The starting design is a nanobody of 125 residues, set against an AlpA family phage regulatory protein from Idiomarinaceae. All structures and outcomes here come from computational prediction, and none has been tested in the laboratory.

Target sequence: MSQQSKKRTQASLSAPFDKYIDEKLRAEITGISRTTWWRLERQGKTPPVYRIGQMKRWLLSEILEYFTD

Starting nanobody: QVQLVETGGGLVQAGGSLRLSCAASGRTFSITFTAWFRQAPGTEREFVALIYDNGKPDYADSVKGRFVISRDNDKNMAYLQMNSLKSEDTAIYYCGAMTSISKEGSDNPGPKVYWGQGTQVTVSS

Computed backbone of the complex, before any changes:
Amino acid sequence: MSQQSKKRTQASLSAPFDKYIDEKLRAEITGISRTTWWRLERQGKTPPVYRIGQMKRWLLSEILEYFTD
Amino acid sequence: QVQLVETGGGLVQAGGSLRLSCAASGRTFSITFTAWFRQAPGTEREFVALIYDNGKPDYADSVKGRFVISRDNDKNMAYLQMNSLKSEDTAIYYCGAMTSISKEGSDNPGPKVYWGQGTQVTVSS
């Protein structure tokens, strides 16, 4: 049982220094549809996704860094 | 190329106000949203606020009610009005903007994000 090394996920992925965004906001800020995003995920071409319960979430900073030119 | 420049930082007493500006220059056509982050020495970069091209804002809980983000569509400017400043607000403030450099080119079909160099805000008690 090594749950101490994974306790960040237990707190519903609290990120007090960043903003978790949902699928709607992810699509709005990137301009990438849900269907296109799913295909990019299959290709390994998206930033990490986090799950809070059954909901998908992204960190805003990670999305911005991924698309930084 | 898009360049972002933050201005308006400086030294202010606690309880005071400052207004930061984020100006985009170059071939800036379509900024889909602008965000402010901040970073104090020895800390992680922290989300502050964002605003869409349509003016819809969102805020970190730590600044909600004190900071107001706004946008001037005619000038491709975003602003962060910071009121009731606290010493905890001391940081370098960075603006970032996502653009839709839109036409499907073979090179870069997705969005691109640009960052400014930062402006220092210091709140003395």

Residues are numbered consecutively along each chain, without an antibody numbering scheme. The nanobody uses its framework as well as its CDR loops to cover a largely hydrophobic patch, formed by the target's helical residues L25, I29, T30, L60, L64 and F67. From CDR1, F33 lies against target I29, L60 and L64. Y52 of CDR2 meets L25 and I29, while M98, P111 and V113 of CDR3 reach across I29, T30, I32, L64 and F67. Framework residues F37 and W115 add further cover to target L64.

Polar contacts surround this patch. Binder F47 makes a backbone hydrogen bond with target F17, and binder V113 does the same with F67 and D69. Salt bridges join binder R45, D58 and K112 to target E65, K19 and D69, respectively. This design is the first working design, the best so far, on which each new variant is built and against which it is judged.

## Arginine at position 111

P111R, in CDR3, is predicted to be tolerated, with affinity about level. The proline rests against target T30, I32 and F67. Arginine keeps only T30 of these, but donates hydrogen bonds to the backbone of target E28 and I29, and the nanobody shifts on the target. New polar contacts may be making up for lost nonpolar ones. The working design keeps its proline.

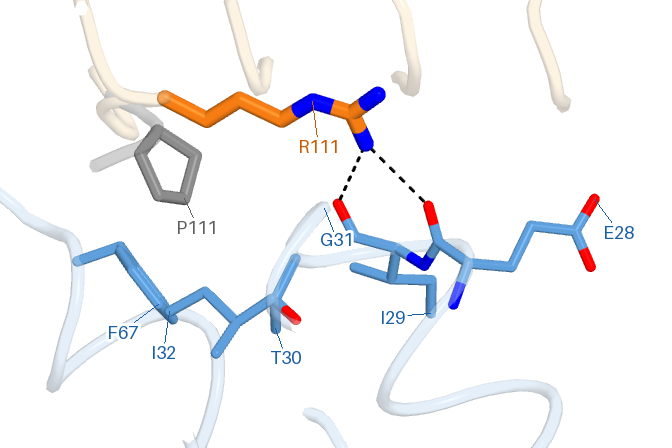
P111R near target E28, I29, T30, G31, I32 and F67, with the old side chain in gray, the new one in orange and target residues in blue. The close-ups each come from a single predicted structure, whose polar contacts are dashed; the discussion ignores those that don't recur across predictions.

## Aspartate at position 103

K103D leaves predicted affinity essentially unchanged. Neither side chain at this CDR3 position holds a steady contact with the target, which probably explains why reversing the charge matters so little. Elsewhere binder M98 picks up target T30, without evident benefit. The mutation is not kept.

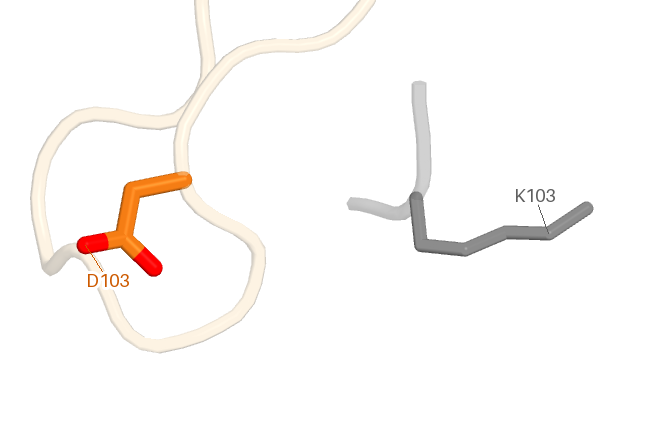
K103D, with the old binder laid onto the new pose and no target residue near enough to draw.

## Glycine at position 112

The K112G variant is expected to be a weaker binder. In the working design this CDR3 lysine forms a salt bridge with D69, the last residue of the target chain. Glycine removes that charge and also makes the backbone more flexible, right beside the hydrogen bonds of binder V113. Either could matter, but the variant cannot be placed reliably on the target, so its contacts are unknown. K112 stays.

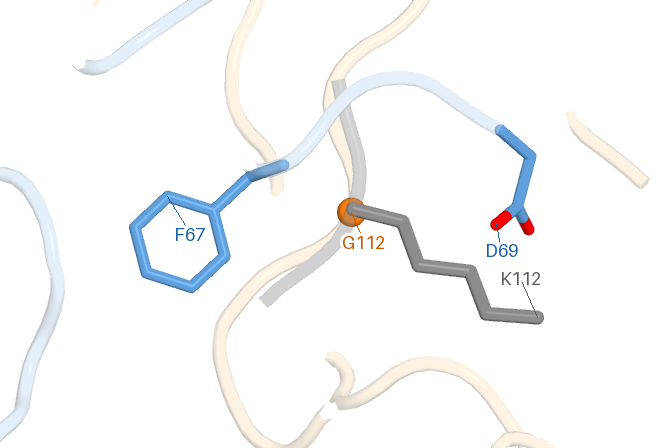
K112G beside target F67 and D69.

## Phenylalanine at position 111

With P111F, predicted affinity decreases. An aromatic ring might seem a natural partner for target I32 and F67, which the proline touches along with T30, yet the modelled complex becomes too uncertain to interpret. A rigid ring may not fit where the compact proline sits, whereas the long arginine can bend toward polar partners. The variant is set aside.

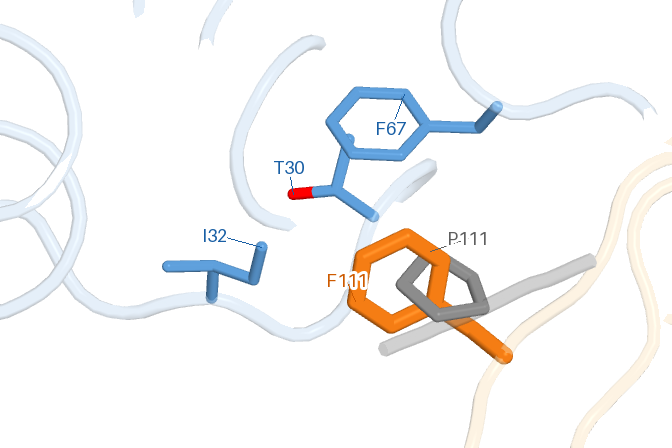
P111F with target T30, I32 and F67.

## Methionine at position 50

L50M makes no appreciable difference to predicted affinity. Leucine and methionine both lie against target K19 from this CDR2 position. They are similar in size, and either suits the hydrocarbon stretch of a lysine side chain. The working design retains L50.

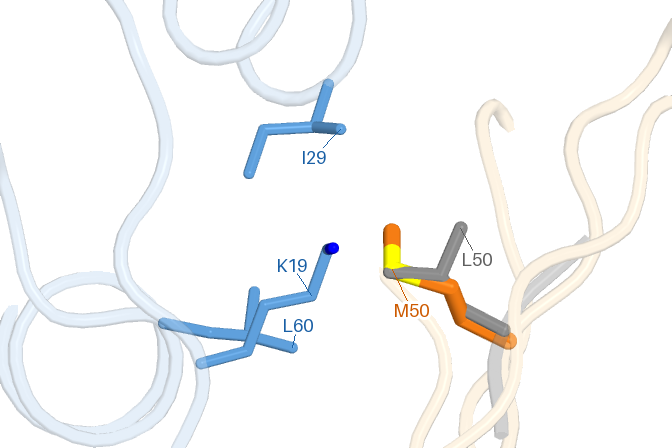
L50M among target K19, I29 and L60.

## Tyrosine at position 111

P111Y is predicted to be severely damaging. As with phenylalanine, no dependable binding arrangement emerges to replace the proline's contacts with target T30, I32 and F67. The two results together suggest that this site accommodates aromatic rings poorly, although they do not show why the extra hydroxyl costs more. Proline remains.

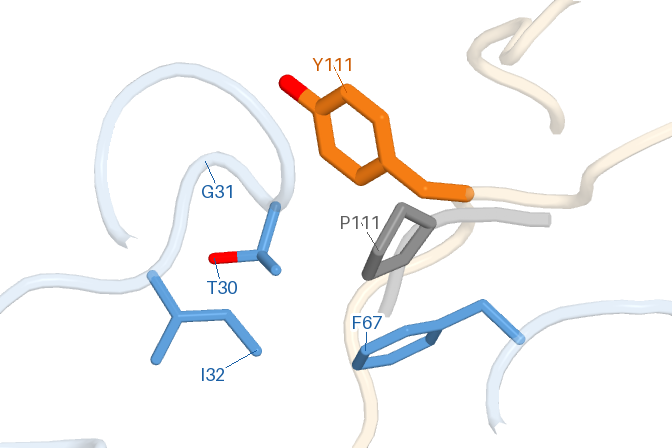
P111Y alongside target T30, G31, I32 and F67.

## Threonine at position 111

For P111T, predicted affinity holds about steady. Threonine preserves the contacts with target T30 and F67, gives up I32 and adds a hydrogen bond to the T30 backbone. Elsewhere, binder M98 reaches T30, and target R39 gains a backbone hydrogen bond from binder G105 and a salt bridge with binder D107. A small polar residue evidently fits, but a longer list of contacts brings no computed advantage, and the mutation is not adopted.

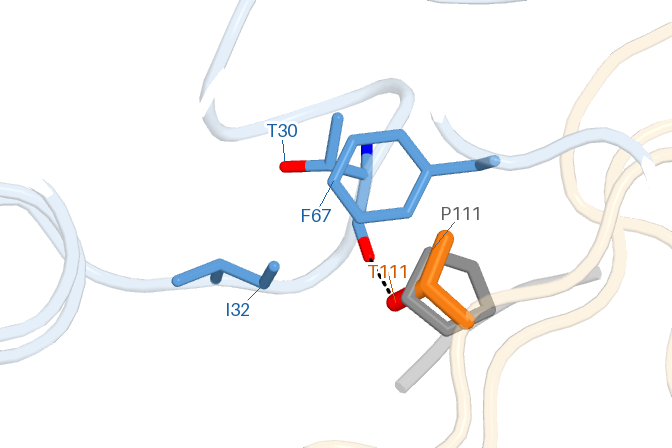
P111T next to target T30, I32 and F67.

## Alanine at position 113

V113A is computed to be favorable. Like the valine, alanine at this CDR3 position touches target L64 and F67 and keeps the backbone hydrogen bond with F67, though the one with D69 disappears. The gains come elsewhere: binder M98 now reaches target T30 and L64, and binder T32 hydrogen bonds to the backbone of target I29. Removing two methyl groups plausibly lets neighboring residues settle closer to the hydrophobic patch. V113A becomes part of the working design.

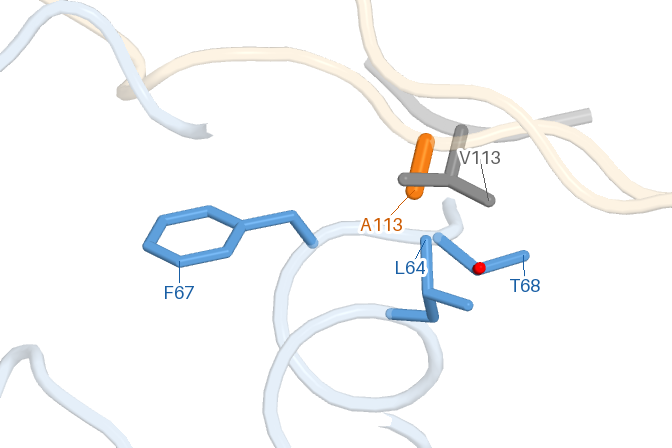
V113A against target L64, F67 and T68.

## Valine at position 33

Predicted affinity increases with F33V. The phenylalanine in CDR1 spans target I29, L60 and L64, whereas valine touches I29 alone, and the contact between binder E46 and target F17 is also lost. The contacts therefore do not account for the gain. One possibility is that the ring crowds a surface that binder F37, F47 and M98 already help to cover. The working design now carries F33V/V113A.

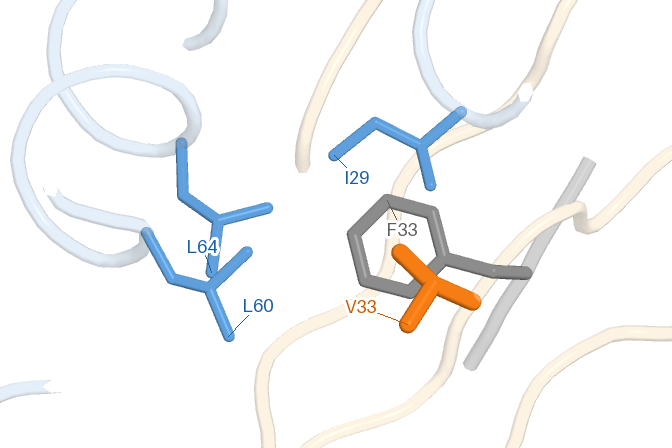
F33V facing target I29, L60 and L64.

## Leucine at position 58

D58L is expected to give a much weaker binder. The CDR2 aspartate forms a salt bridge with target K19, and leucine, unable to replace it, merely grazes target L25. The losses spread: binder L50 leaves K19, binder T32 no longer rests against I29, and the bridge from binder K112 to D69 breaks. Binder E46 regains target F17, but the pattern suggests that the charge pair at K19 helps position the whole interface. D58 is retained.

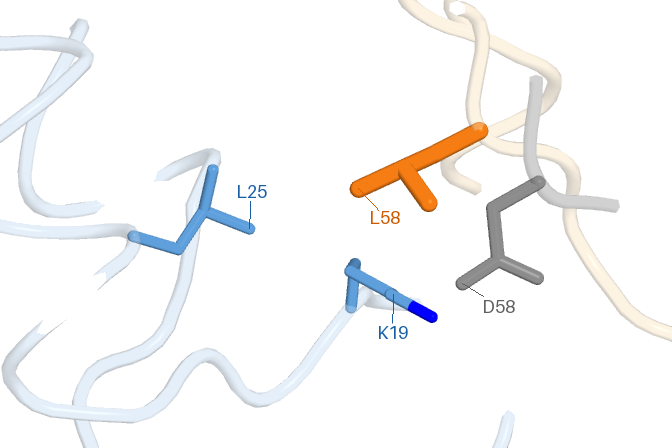
D58L near target K19 and L25.

## Tryptophan at position 33

V33W is computed to be strongly unfavorable. Tryptophan extends from target I29 to L60 and L64, much as the original phenylalanine does, and adds a hydrogen bond to the I29 backbone. Binder E46 touches target F17 again. However, binder T32 and Y52 both lose their hold on I29, including the hydrogen bond from T32.

The large ring seems to gain its contacts at its neighbors' expense. Valine is preferred to both aromatic residues here, which supports the idea that space is limited, and it stays in the working design.

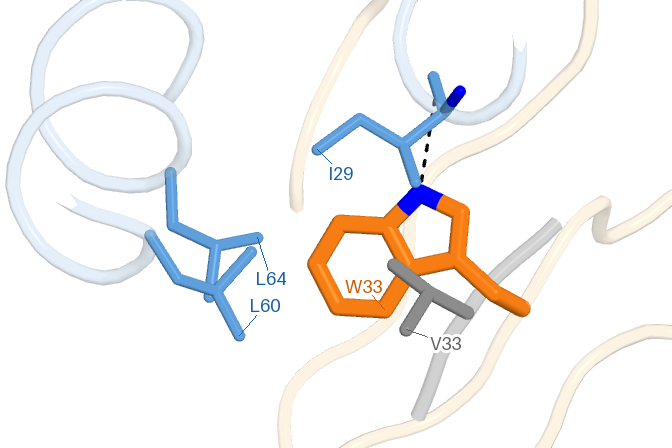
V33W with target I29, L60 and L64.

## Arginine at position 112

K112R is predicted to be neutral. Arginine forms the same salt bridge with target D69 as lysine does. Unlike glycine, it preserves both the positive charge and ordinary backbone flexibility, so this result cannot tell us which matters more. The lysine is kept.

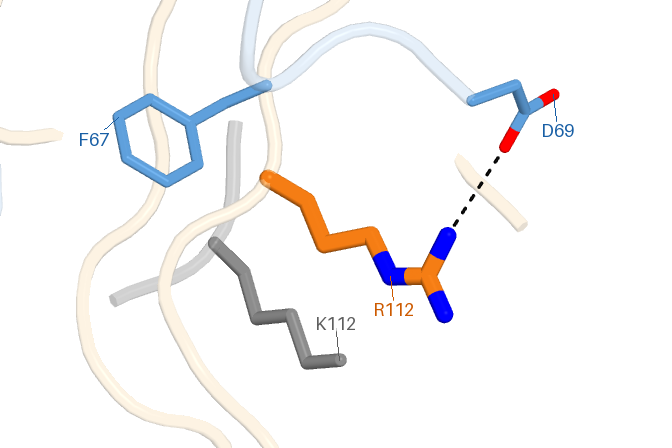
K112R beside target F67 and D69.

## Tyrosine at position 104

With E104Y, predicted affinity is neither clearly higher nor lower. The CDR3 glutamate has no lasting contact with the target, and tyrosine only brushes target T36. Binder S100 gains a hydrogen bond to the backbone of target T30, and binder E46 meets F17, with no net effect. Like position 103, this one appears peripheral, and the mutation is not carried forward.

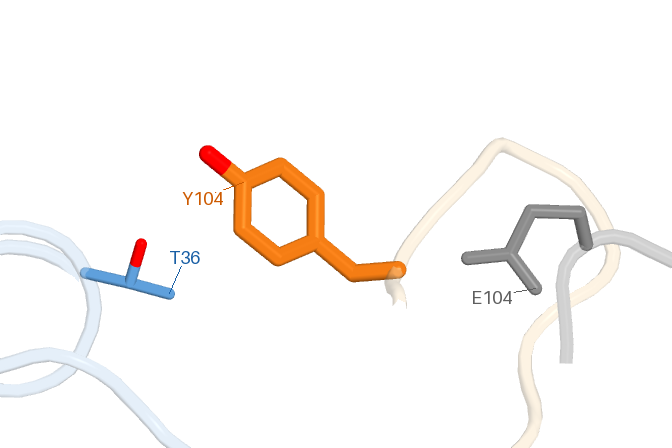
E104Y near target T36, with the old binder laid onto the new pose.

## Leucine at position 111

Predicted affinity is lower with P111L. Leucine touches the same target residues as proline, T30, I32 and F67, but binder M98 loses I29, while binder D107 gains a hydrogen bond to target Q43. The larger side chain may disturb the way CDR3 lies over the patch. Leucine, phenylalanine and tyrosine are all disfavored, while threonine and arginine are tolerated, so hydrophobic bulk looks more troublesome than length alone. P111 stays.

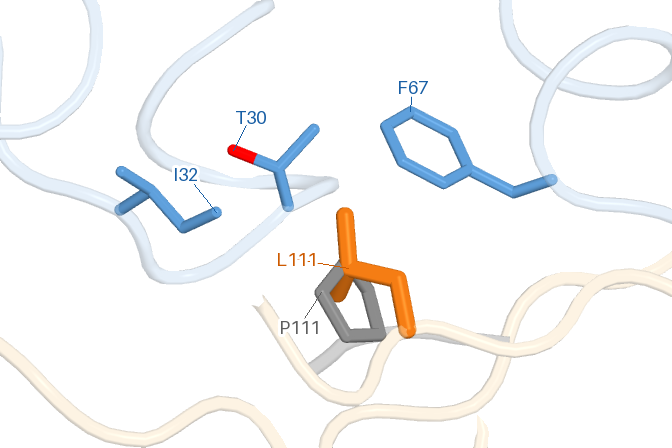
P111L against target T30, I32 and F67.

## Leucine at position 52

The Y52L variant is expected to be a stronger binder. The CDR2 tyrosine touches target L25 and I29, and leucine keeps only L25. Again the contacts offer no direct explanation. A smaller aliphatic side chain may match L25 well while leaving more room around I29 for binder T32, V33 and M98. Y52L joins the working design.

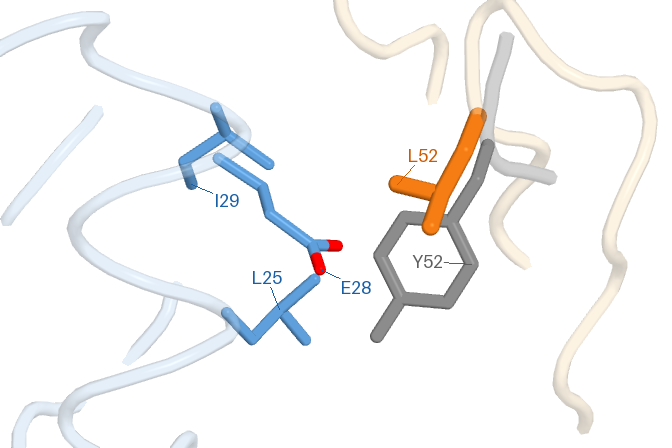
Y52L near target L25, E28 and I29.

## Arginine at position 112, alongside L52

K112R, made in the F33V/Y52L/V113A background, leaves predicted affinity about the same. Here neither lysine nor arginine bridges to target D69, and each makes only a glancing contact with target F67. The working design has thus improved without that salt bridge, which appears dispensable in this setting. K112 is left in place.

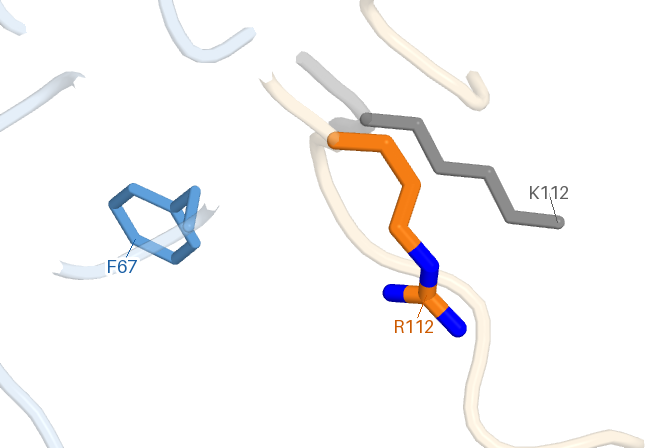
K112R next to target F67.

## The resulting design

The best design overall is F33V/Y52L/V113A. It is expected to be a much stronger binder than the starting nanobody, and its interface is modelled with confidence.

Final sequence: QVQLVETGGGLVQAGGSLRLSCAASGRTFSITVTAWFRQAPGTEREFVALILDNGKPDYADSVKGRFVISRDNDKNMAYLQMNSLKSEDTAIYYCGAMTSISKEGSDNPGPKAYWGQGTQVTVSS

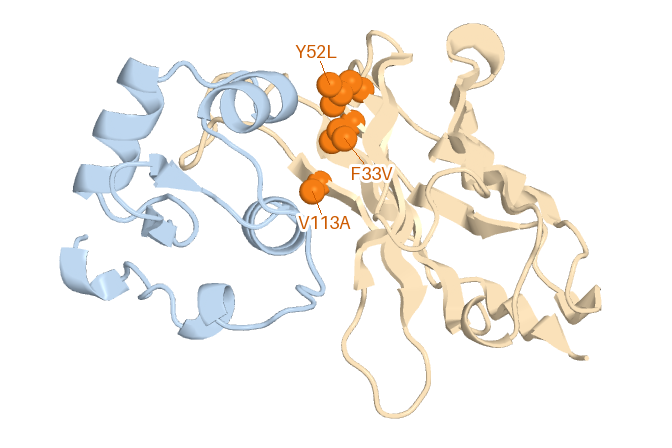
The whole final complex, with the target in pale blue, the binder in pale orange and the side chains that differ from the start as orange spheres.

## What this target wants from a binder

The predictions favor close coverage of the target's hydrophobic patch without crowding. All three retained mutations make a side chain smaller: valine at binder position 33 for target I29, leucine at 52 for L25, and alanine at 113 for L64 and F67. In the resulting interface, the flexible binder M98 spans target I29, T30, I63, L64 and F67, and binder T32 hydrogen bonds to the I29 backbone.

The framework supplies aromatic contacts through F37 on target L60, S61 and L64, F47 on F17, D18, K19 and L60, and W115 on L64 and T68. Binder R45 pairs with target E65. These positions, like T32 and M98, are never varied, so their importance is inferred from contacts alone.

The predictions also favor an acidic residue at binder position 58, opposite target K19, and proline at 111, where threonine and arginine are tolerated. Lysine or arginine serves at 112 and leucine or methionine at 50, while 103 and 104 accept the changes tried. The choices computed to be unfavorable are aromatic rings at 33, bulky hydrophobic residues at 111, leucine in place of the charge at 58, and glycine at 112. On this surface, predicted affinity seems to depend more on how well neighboring side chains fit together than on how many target residues any one of them touches.